Scientist: The target is a bacterial NIF system FeS cluster assembly NifU N-terminal domain-containing protein.

Target sequence: MKYSPDVIDHVQHPRNVGSLPVDGIDVGTGLVESPEHGVVTRLQIKVDSATGIINEARFKTFGCGFAIASSSIVTEWIKGQTLNKALAIKPADIEKALDLSSSKRHCSVLAEDAVKAAIADYRKKRG

Starting nanobody, numbered sequentially: EVQLLESGGGEVQPGGSLRLSCAASGFTIHSAFMSWYRQAPGKQREWVSWIDIDGSTDYAESVKGRFTISRDNAKNTLYLQMSSLRAEDTAVYYCAKLVYSGDGTGGFHWGQGTLVTVKP

Co-folded model of the target and the binder:
Amino acid sequence: MKYSPDVIDHVQHPRNVGSLPVDGIDVGTGLVESPEHGVVTRLQIKVDSATGIINEARFKTFGCGFAIASSSIVTEWIKGQTLNKALAIKPADIEKALDLSSSKRHCSVLAEDAVKAAIADYRKKRG
Amino acid sequence: EVQLLESGGGEVQPGGSLRLSCAASGFTIHSAFMSWYRQAPGKQREWVSWIDIDGSTDYAESVKGRFTISRDNAKNTLYLQMSSLRAEDTAVYYCAKLVYSGDGTGGFHWGQGTLVTVKP
């Protein structure tokens, strides 16, 4: 068996697939690429400015099932969290949760990069 | 059998325009997540744009505002309209279809590519 049950679950039932409006001041958008592998992820967060809590997360990934699963699980984790808590997620956390082999670390790294980019975009919009 | 055949490449002056086509067979284009990629000499292949099944699009920052991805369901063809071309747009352009397998490995079907050369 090449994949863990958690990877198969997130591939077959991806959480939070979709889009948020890019022009909202409360929405941060990260669009990141793994050039070596051609995988592209757009990850978006909607933040409650009064609490600093991520209320919604959405993603789209053009890539393999490992990339989709990584984005799926990370968007589940960051919902309900502060920006600082979301930034604390490391690729190793994703790899452990999905039982990813070391050859798939570019997928977990890309998911981390997408979260960072989305948060950076949100913070930039707010000045 | 899935096949992707790119065309429309050629030589163009800076500031010029070209429209690339990707004729698809073996699947229905509007039911697939599709992308354009490009590869300049000596560089890694890089993503250019996508169009998802729902018709939503996105673009790499380097081409945003200059390139437009579209599709024609009747012709089963993906397009990339390129305008305001620059020397750095010189590359072989590939269309790609996202593939999902039952075991989750996934991957891409690639076309053979079409060369775009922007001459100074």

Colleague: All structures and effects on binding here are computed rather than measured.

Scientist: Is the nanobody with F33V, T105Y and F108W predicted to bind more strongly than our starting reference?

Colleague: No, it appears to bind far more weakly. In the reference, binder Phe33 and Phe108 rest against target Phe62, and binder Thr105 makes a backbone hydrogen bond to target Tyr3. The variant has no reliable placement, and no single change can be blamed.

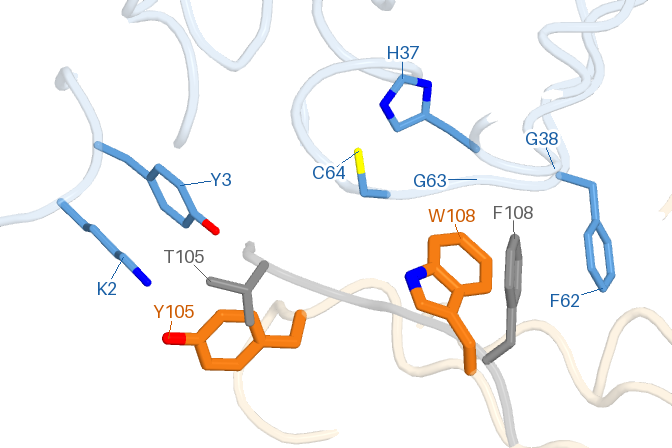
F108W and T105Y overlaid on the reference pose near target Tyr3 and Phe62, with old side chains gray, new ones orange and target residues blue. The close-ups each come from a single predicted structure, whose polar contacts are dashed; the text goes by what most predictions agree on, which may be fewer bonds.

Scientist: Does combining F33W, S35K and D58W give a stronger binder?

Colleague: No, a much weaker one is predicted, with no dependable pose. Two side chains beside target Phe62 grow, and binder Asp58 loses the charge that pairs with target Arg42. Crowding or the lost pairing could matter.

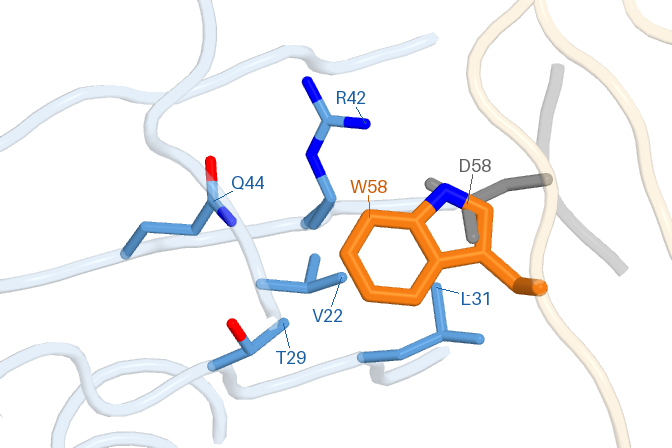
D58W near target Leu31 and Arg42.

Scientist: Should I prioritize W50L with D54Q and T105L?

Colleague: No, predicted binding falls sharply. Binder Trp50 spans target Val40, Arg42, Lys60 and Phe62, while binder Asp54 forms a salt bridge with that lysine. The new contacts are uncertain, but leucine offers less surface and glutamine no charge.

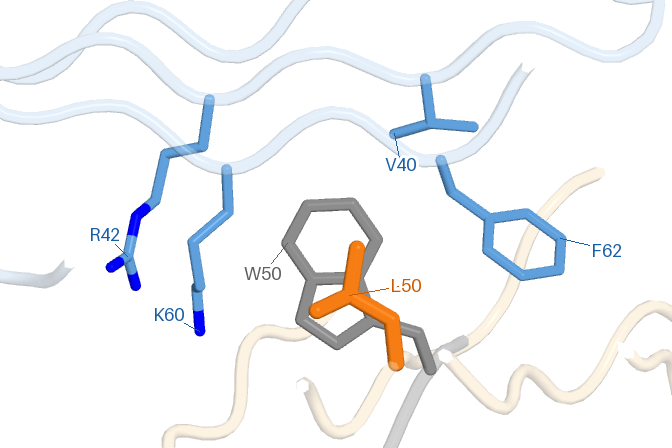
W50L beside target Val40, Arg42, Lys60 and Phe62.

Scientist: How would you categorise I53L?

Colleague: Strongly affinity-reducing, by prediction. Binder Ile53, in CDR2, has no consistent target contact, and the variant cannot be placed reliably, so the contacts don't explain this.

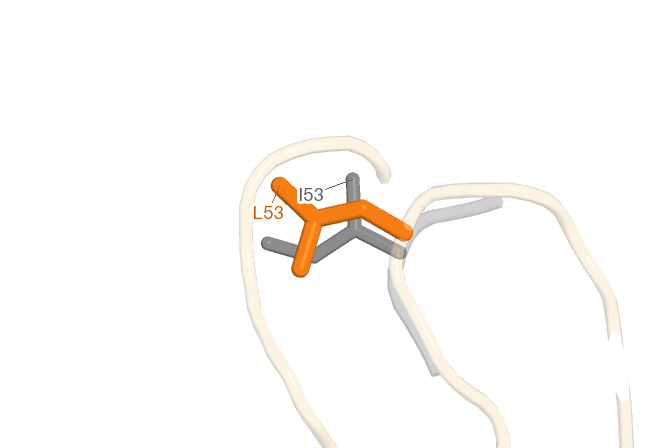
I53L, with no target residue close enough to draw.

Scientist: Is S35G a poorer binder than the reference?

Colleague: Yes, it is predicted to be far poorer. Binder Ser35, in CDR1, lies against target Phe62. Glycine removes that side chain, and no convincing complex emerges in this background.

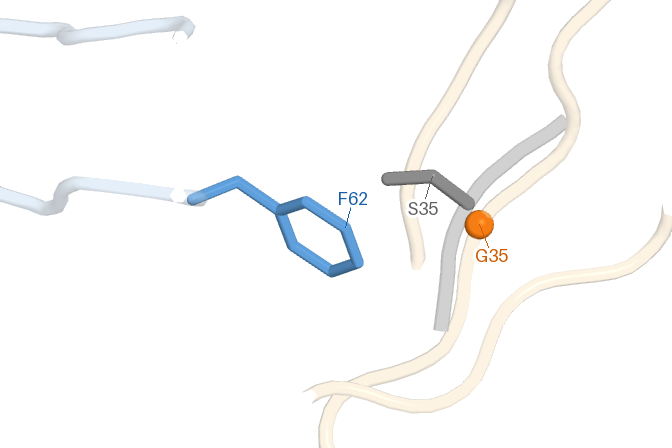
S35G beside target Phe62.

Scientist: Is F33P predicted to bind more strongly?

Colleague: No, far more weakly, with its position unresolved. Proline removes an aromatic partner for target Phe62 and may also distort the CDR1 backbone.

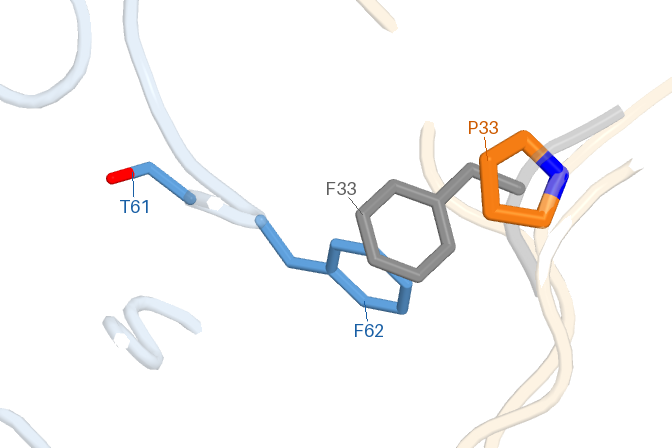
F33P near target Thr61 and Phe62.

Scientist: Do F33Y, D54S and D103F together make a stronger binder?

Colleague: No, the prediction is much weaker, without a trustworthy pose. The binder gains a hydroxyl near target Phe62, loses a charge facing target Lys60, and puts a large ring where its Asp103 grazes target Tyr3. This round cannot separate those effects.

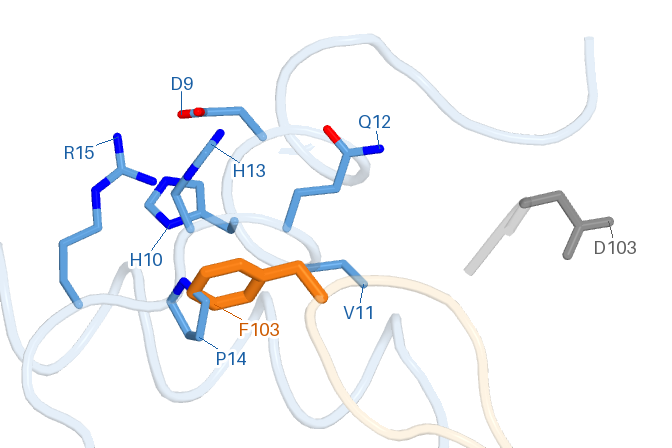
D103F overlaid on the reference pose near target Val11, Gln12 and His13.

Scientist: Should I prioritize W50E with G104V and T105D?

Colleague: No, expected binding drops steeply, and the geometry is uncertain. Glutamate might suit target Arg42 and Lys60, but cannot supply tryptophan's broad surface. Valine may also restrict CDR3 where binder Gly104 skims target Gly65 and Phe66.

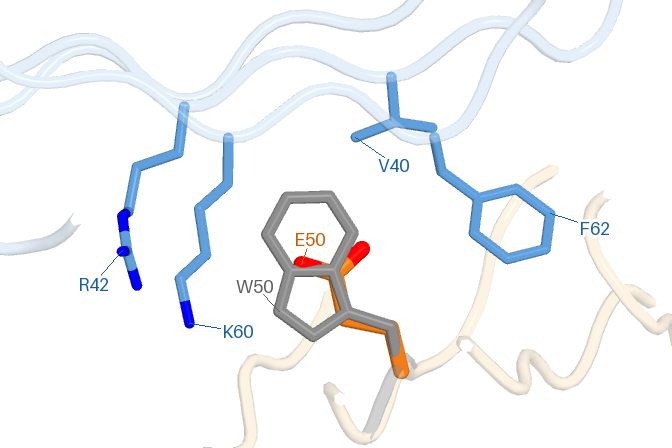
W50E overlaid on the reference pose near target Val40, Arg42, Lys60 and Phe62.

Scientist: Is F33L affinity-enhancing, reducing or neutral?

Colleague: Strongly reducing in the prediction, with no settled pose. Leucine keeps binder position 33 hydrophobic, so that property alone seems insufficient beside target Phe62.

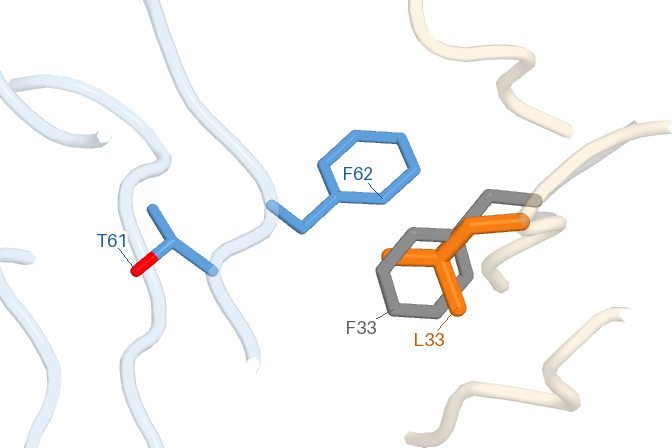
F33L near target Thr61 and Phe62.

Scientist: Is the variant with S35G, L98Q and D103S a poorer binder?

Colleague: No, it is predicted to be far better, and becomes the reference. Binder Leu98, in CDR3, simply rests against target Phe62 and Gly63. Glutamine keeps the ring contact and hydrogen-bonds to the backbone of target Thr61 and Gly63, which leucine's side chain cannot do. Binder Gly35 only brushes target Phe62, while binder Ser103 sits more closely against target Tyr3. Since S35G alone fares badly, its effect may depend on its neighbours; perhaps it leaves room for glutamine.

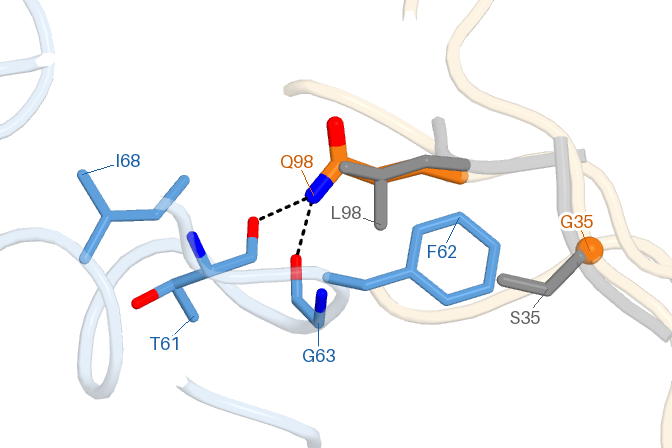
L98Q and S35G near target Thr61, Phe62 and Gly63.

Scientist: Is S103D predicted to bind more strongly than this reference?

Colleague: Yes, it appears stronger and is carried forward. Both serine and the restored aspartate lie against target Tyr3, so that contact doesn't explain the gain. This new reference differs from the S35G variant only by L98Q, which isolates a large predicted benefit from glutamine when binder Gly35 is present.

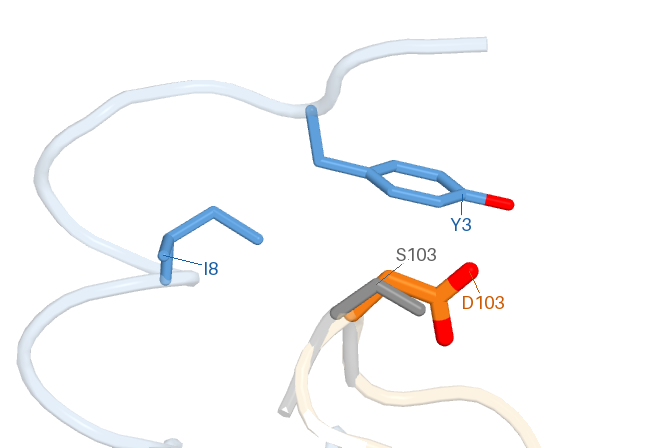
S103D near target Tyr3 and Ile8.

Scientist: Is F33M a stronger binder?

Colleague: No, it is expected to bind about as well, so the reference stays. Methionine preserves the contact with target Phe62, though binder Thr105 no longer leans on target Tyr3. Its flexible chain may fit where branched leucine doesn't, but F33L has a different background.

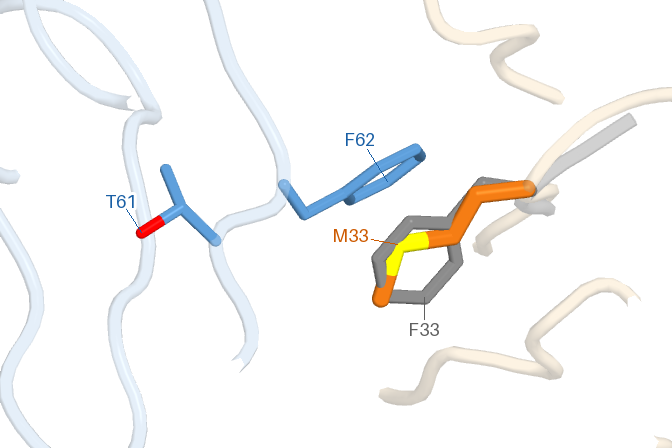
F33M near target Thr61 and Phe62.

Scientist: Should I prioritize F33V with D54Y and G106Y?

Colleague: No, computed binding falls a long way, leaving no credible pose. This shrinks a partner of target Phe62, removes a salt bridge to target Lys60 and adds bulk near target Cys64. Any of these could contribute.

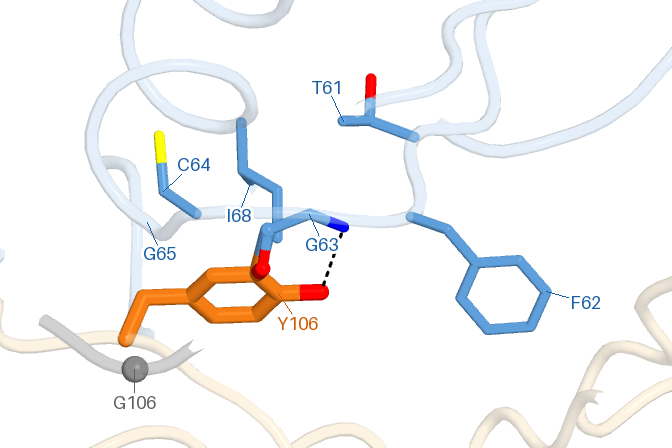
G106Y near target Gly63, Cys64, Gly65 and Ile68.

Scientist: Which category does M34V fall into?

Colleague: Affinity-reducing, as modelled. Both residues make only glancing contact with target Phe62, but binder Tyr100 loses its hydrogen bond to the backbone of target Val11. The branched side chain may alter the nanobody's internal packing and shift CDR3.

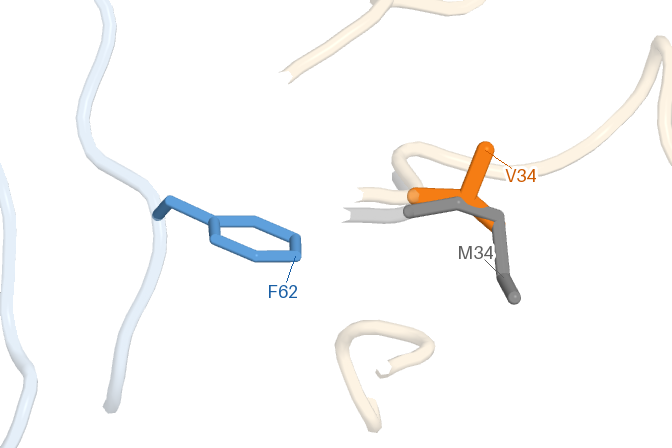
M34V near target Phe62.

Scientist: Is G35R a poorer binder than the reference?

Colleague: Yes, far poorer by prediction, with no clear placement. Binder Gly35 sits just at the edge of target Phe62, where a long, charged arginine probably lacks room.

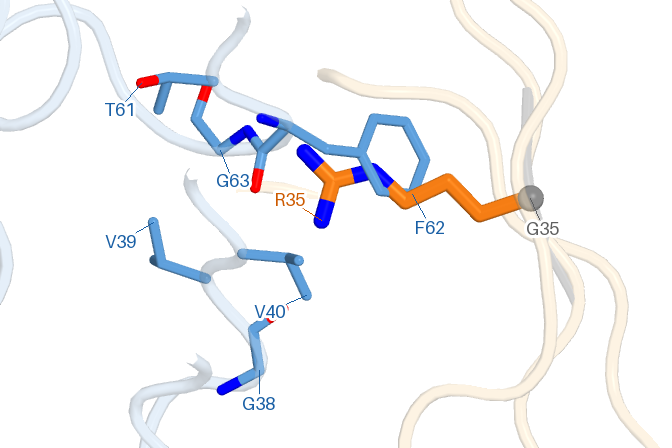
G35R overlaid on the reference pose near target Gly38, Val40 and Phe62.

Scientist: Is F108I predicted to bind more strongly?

Colleague: No, it appears weaker. Isoleucine still meets target Gly38, Phe62 and Gly63. Binder Asp58 gains packing against target Arg42, and binder Gly107 a backbone hydrogen bond with target Gly63, but binder Gln98 loses its bond to target Thr61. The phenyl ring may help position that glutamine.

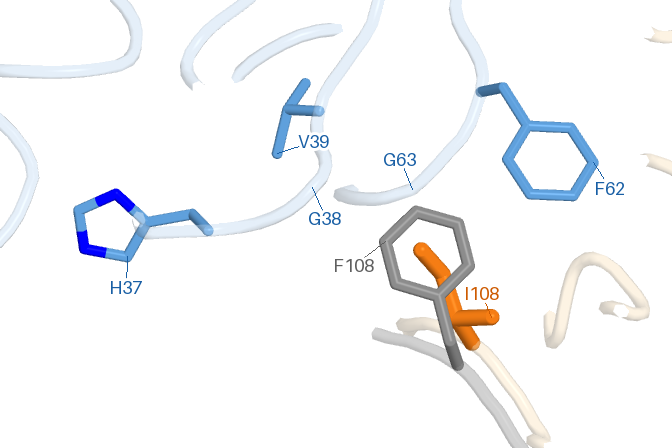
F108I near target Gly38, Phe62 and Gly63.

Scientist: Is G106Y alone a stronger binder?

Colleague: No, it is predicted to be weaker. Glycine hardly reaches target Cys64, whereas tyrosine covers target Gly63, Cys64, Gly65 and Ile68. However, binder Gly104 loses its backbone hydrogen bonds to target Gly65 and Phe66, and the added surface apparently doesn't compensate.

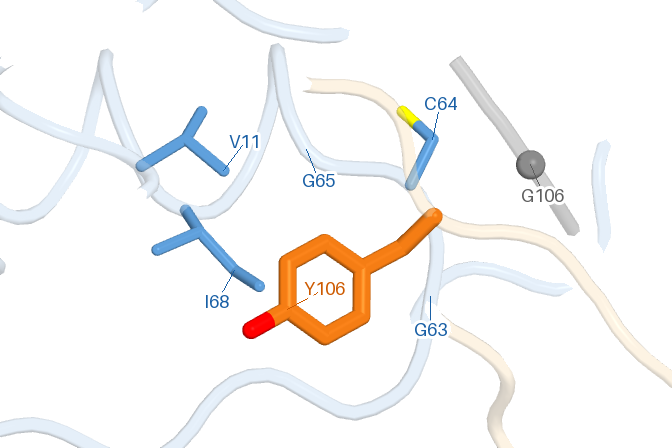
G106Y near target Gly63, Cys64, Gly65 and Ile68.

Scientist: Which design is best overall?

Colleague: The one carrying S35G and L98Q, with binder Asp103 restored. It is predicted to bind far better than the start, with a confidently modelled interface.

Final sequence: EVQLLESGGGEVQPGGSLRLSCAASGFTIHSAFMGWYRQAPGKQREWVSWIDIDGSTDYAESVKGRFTISRDNAKNTLYLQMSSLRAEDTAVYYCAKQVYSGDGTGGFHWGQGTLVTVKP

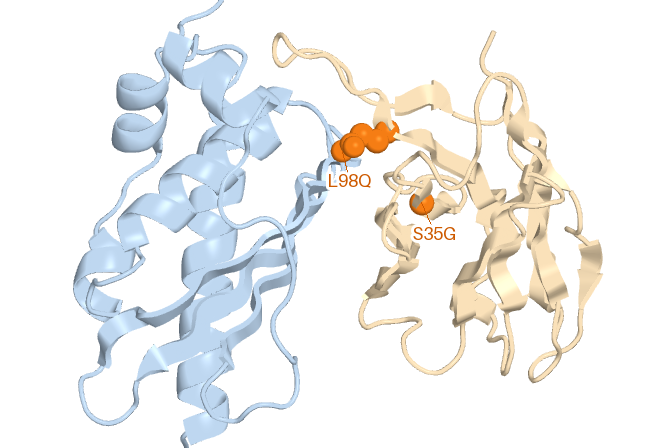
The final complex, with the target pale blue, the binder pale orange and the S35G and L98Q positions as orange spheres.

Scientist: What does this target want from a binder?

Colleague: The predictions favor surrounding target Phe62 with binder Phe33, Tyr37, Trp50, Ala96 and Phe108, a largely aromatic set, with methionine tolerated at 33. Beside them, binder Trp47 covers target Leu31 and Val40. Acidic CDR2 residues complement the target's basic strands: binder Asp52 and Asp54 pair with target Lys60, and binder Asp58 with target Arg42.

They also favor hydrogen bonds to the target's backbone. Binder Gln98, accompanied by Gly35, reaches target Thr61 and Gly63, binder Tyr100 reaches target Val11, and binder Gly104 meets the target helix at Gly65 and Phe66.

On the binder, they argue against proline or leucine at 33, valine at 34, arginine at 35, Gly35 paired with Leu98, leucine at 53, tyrosine at 106 and isoleucine at 108. Added packing appears a poor trade when it costs those backbone hydrogen bonds.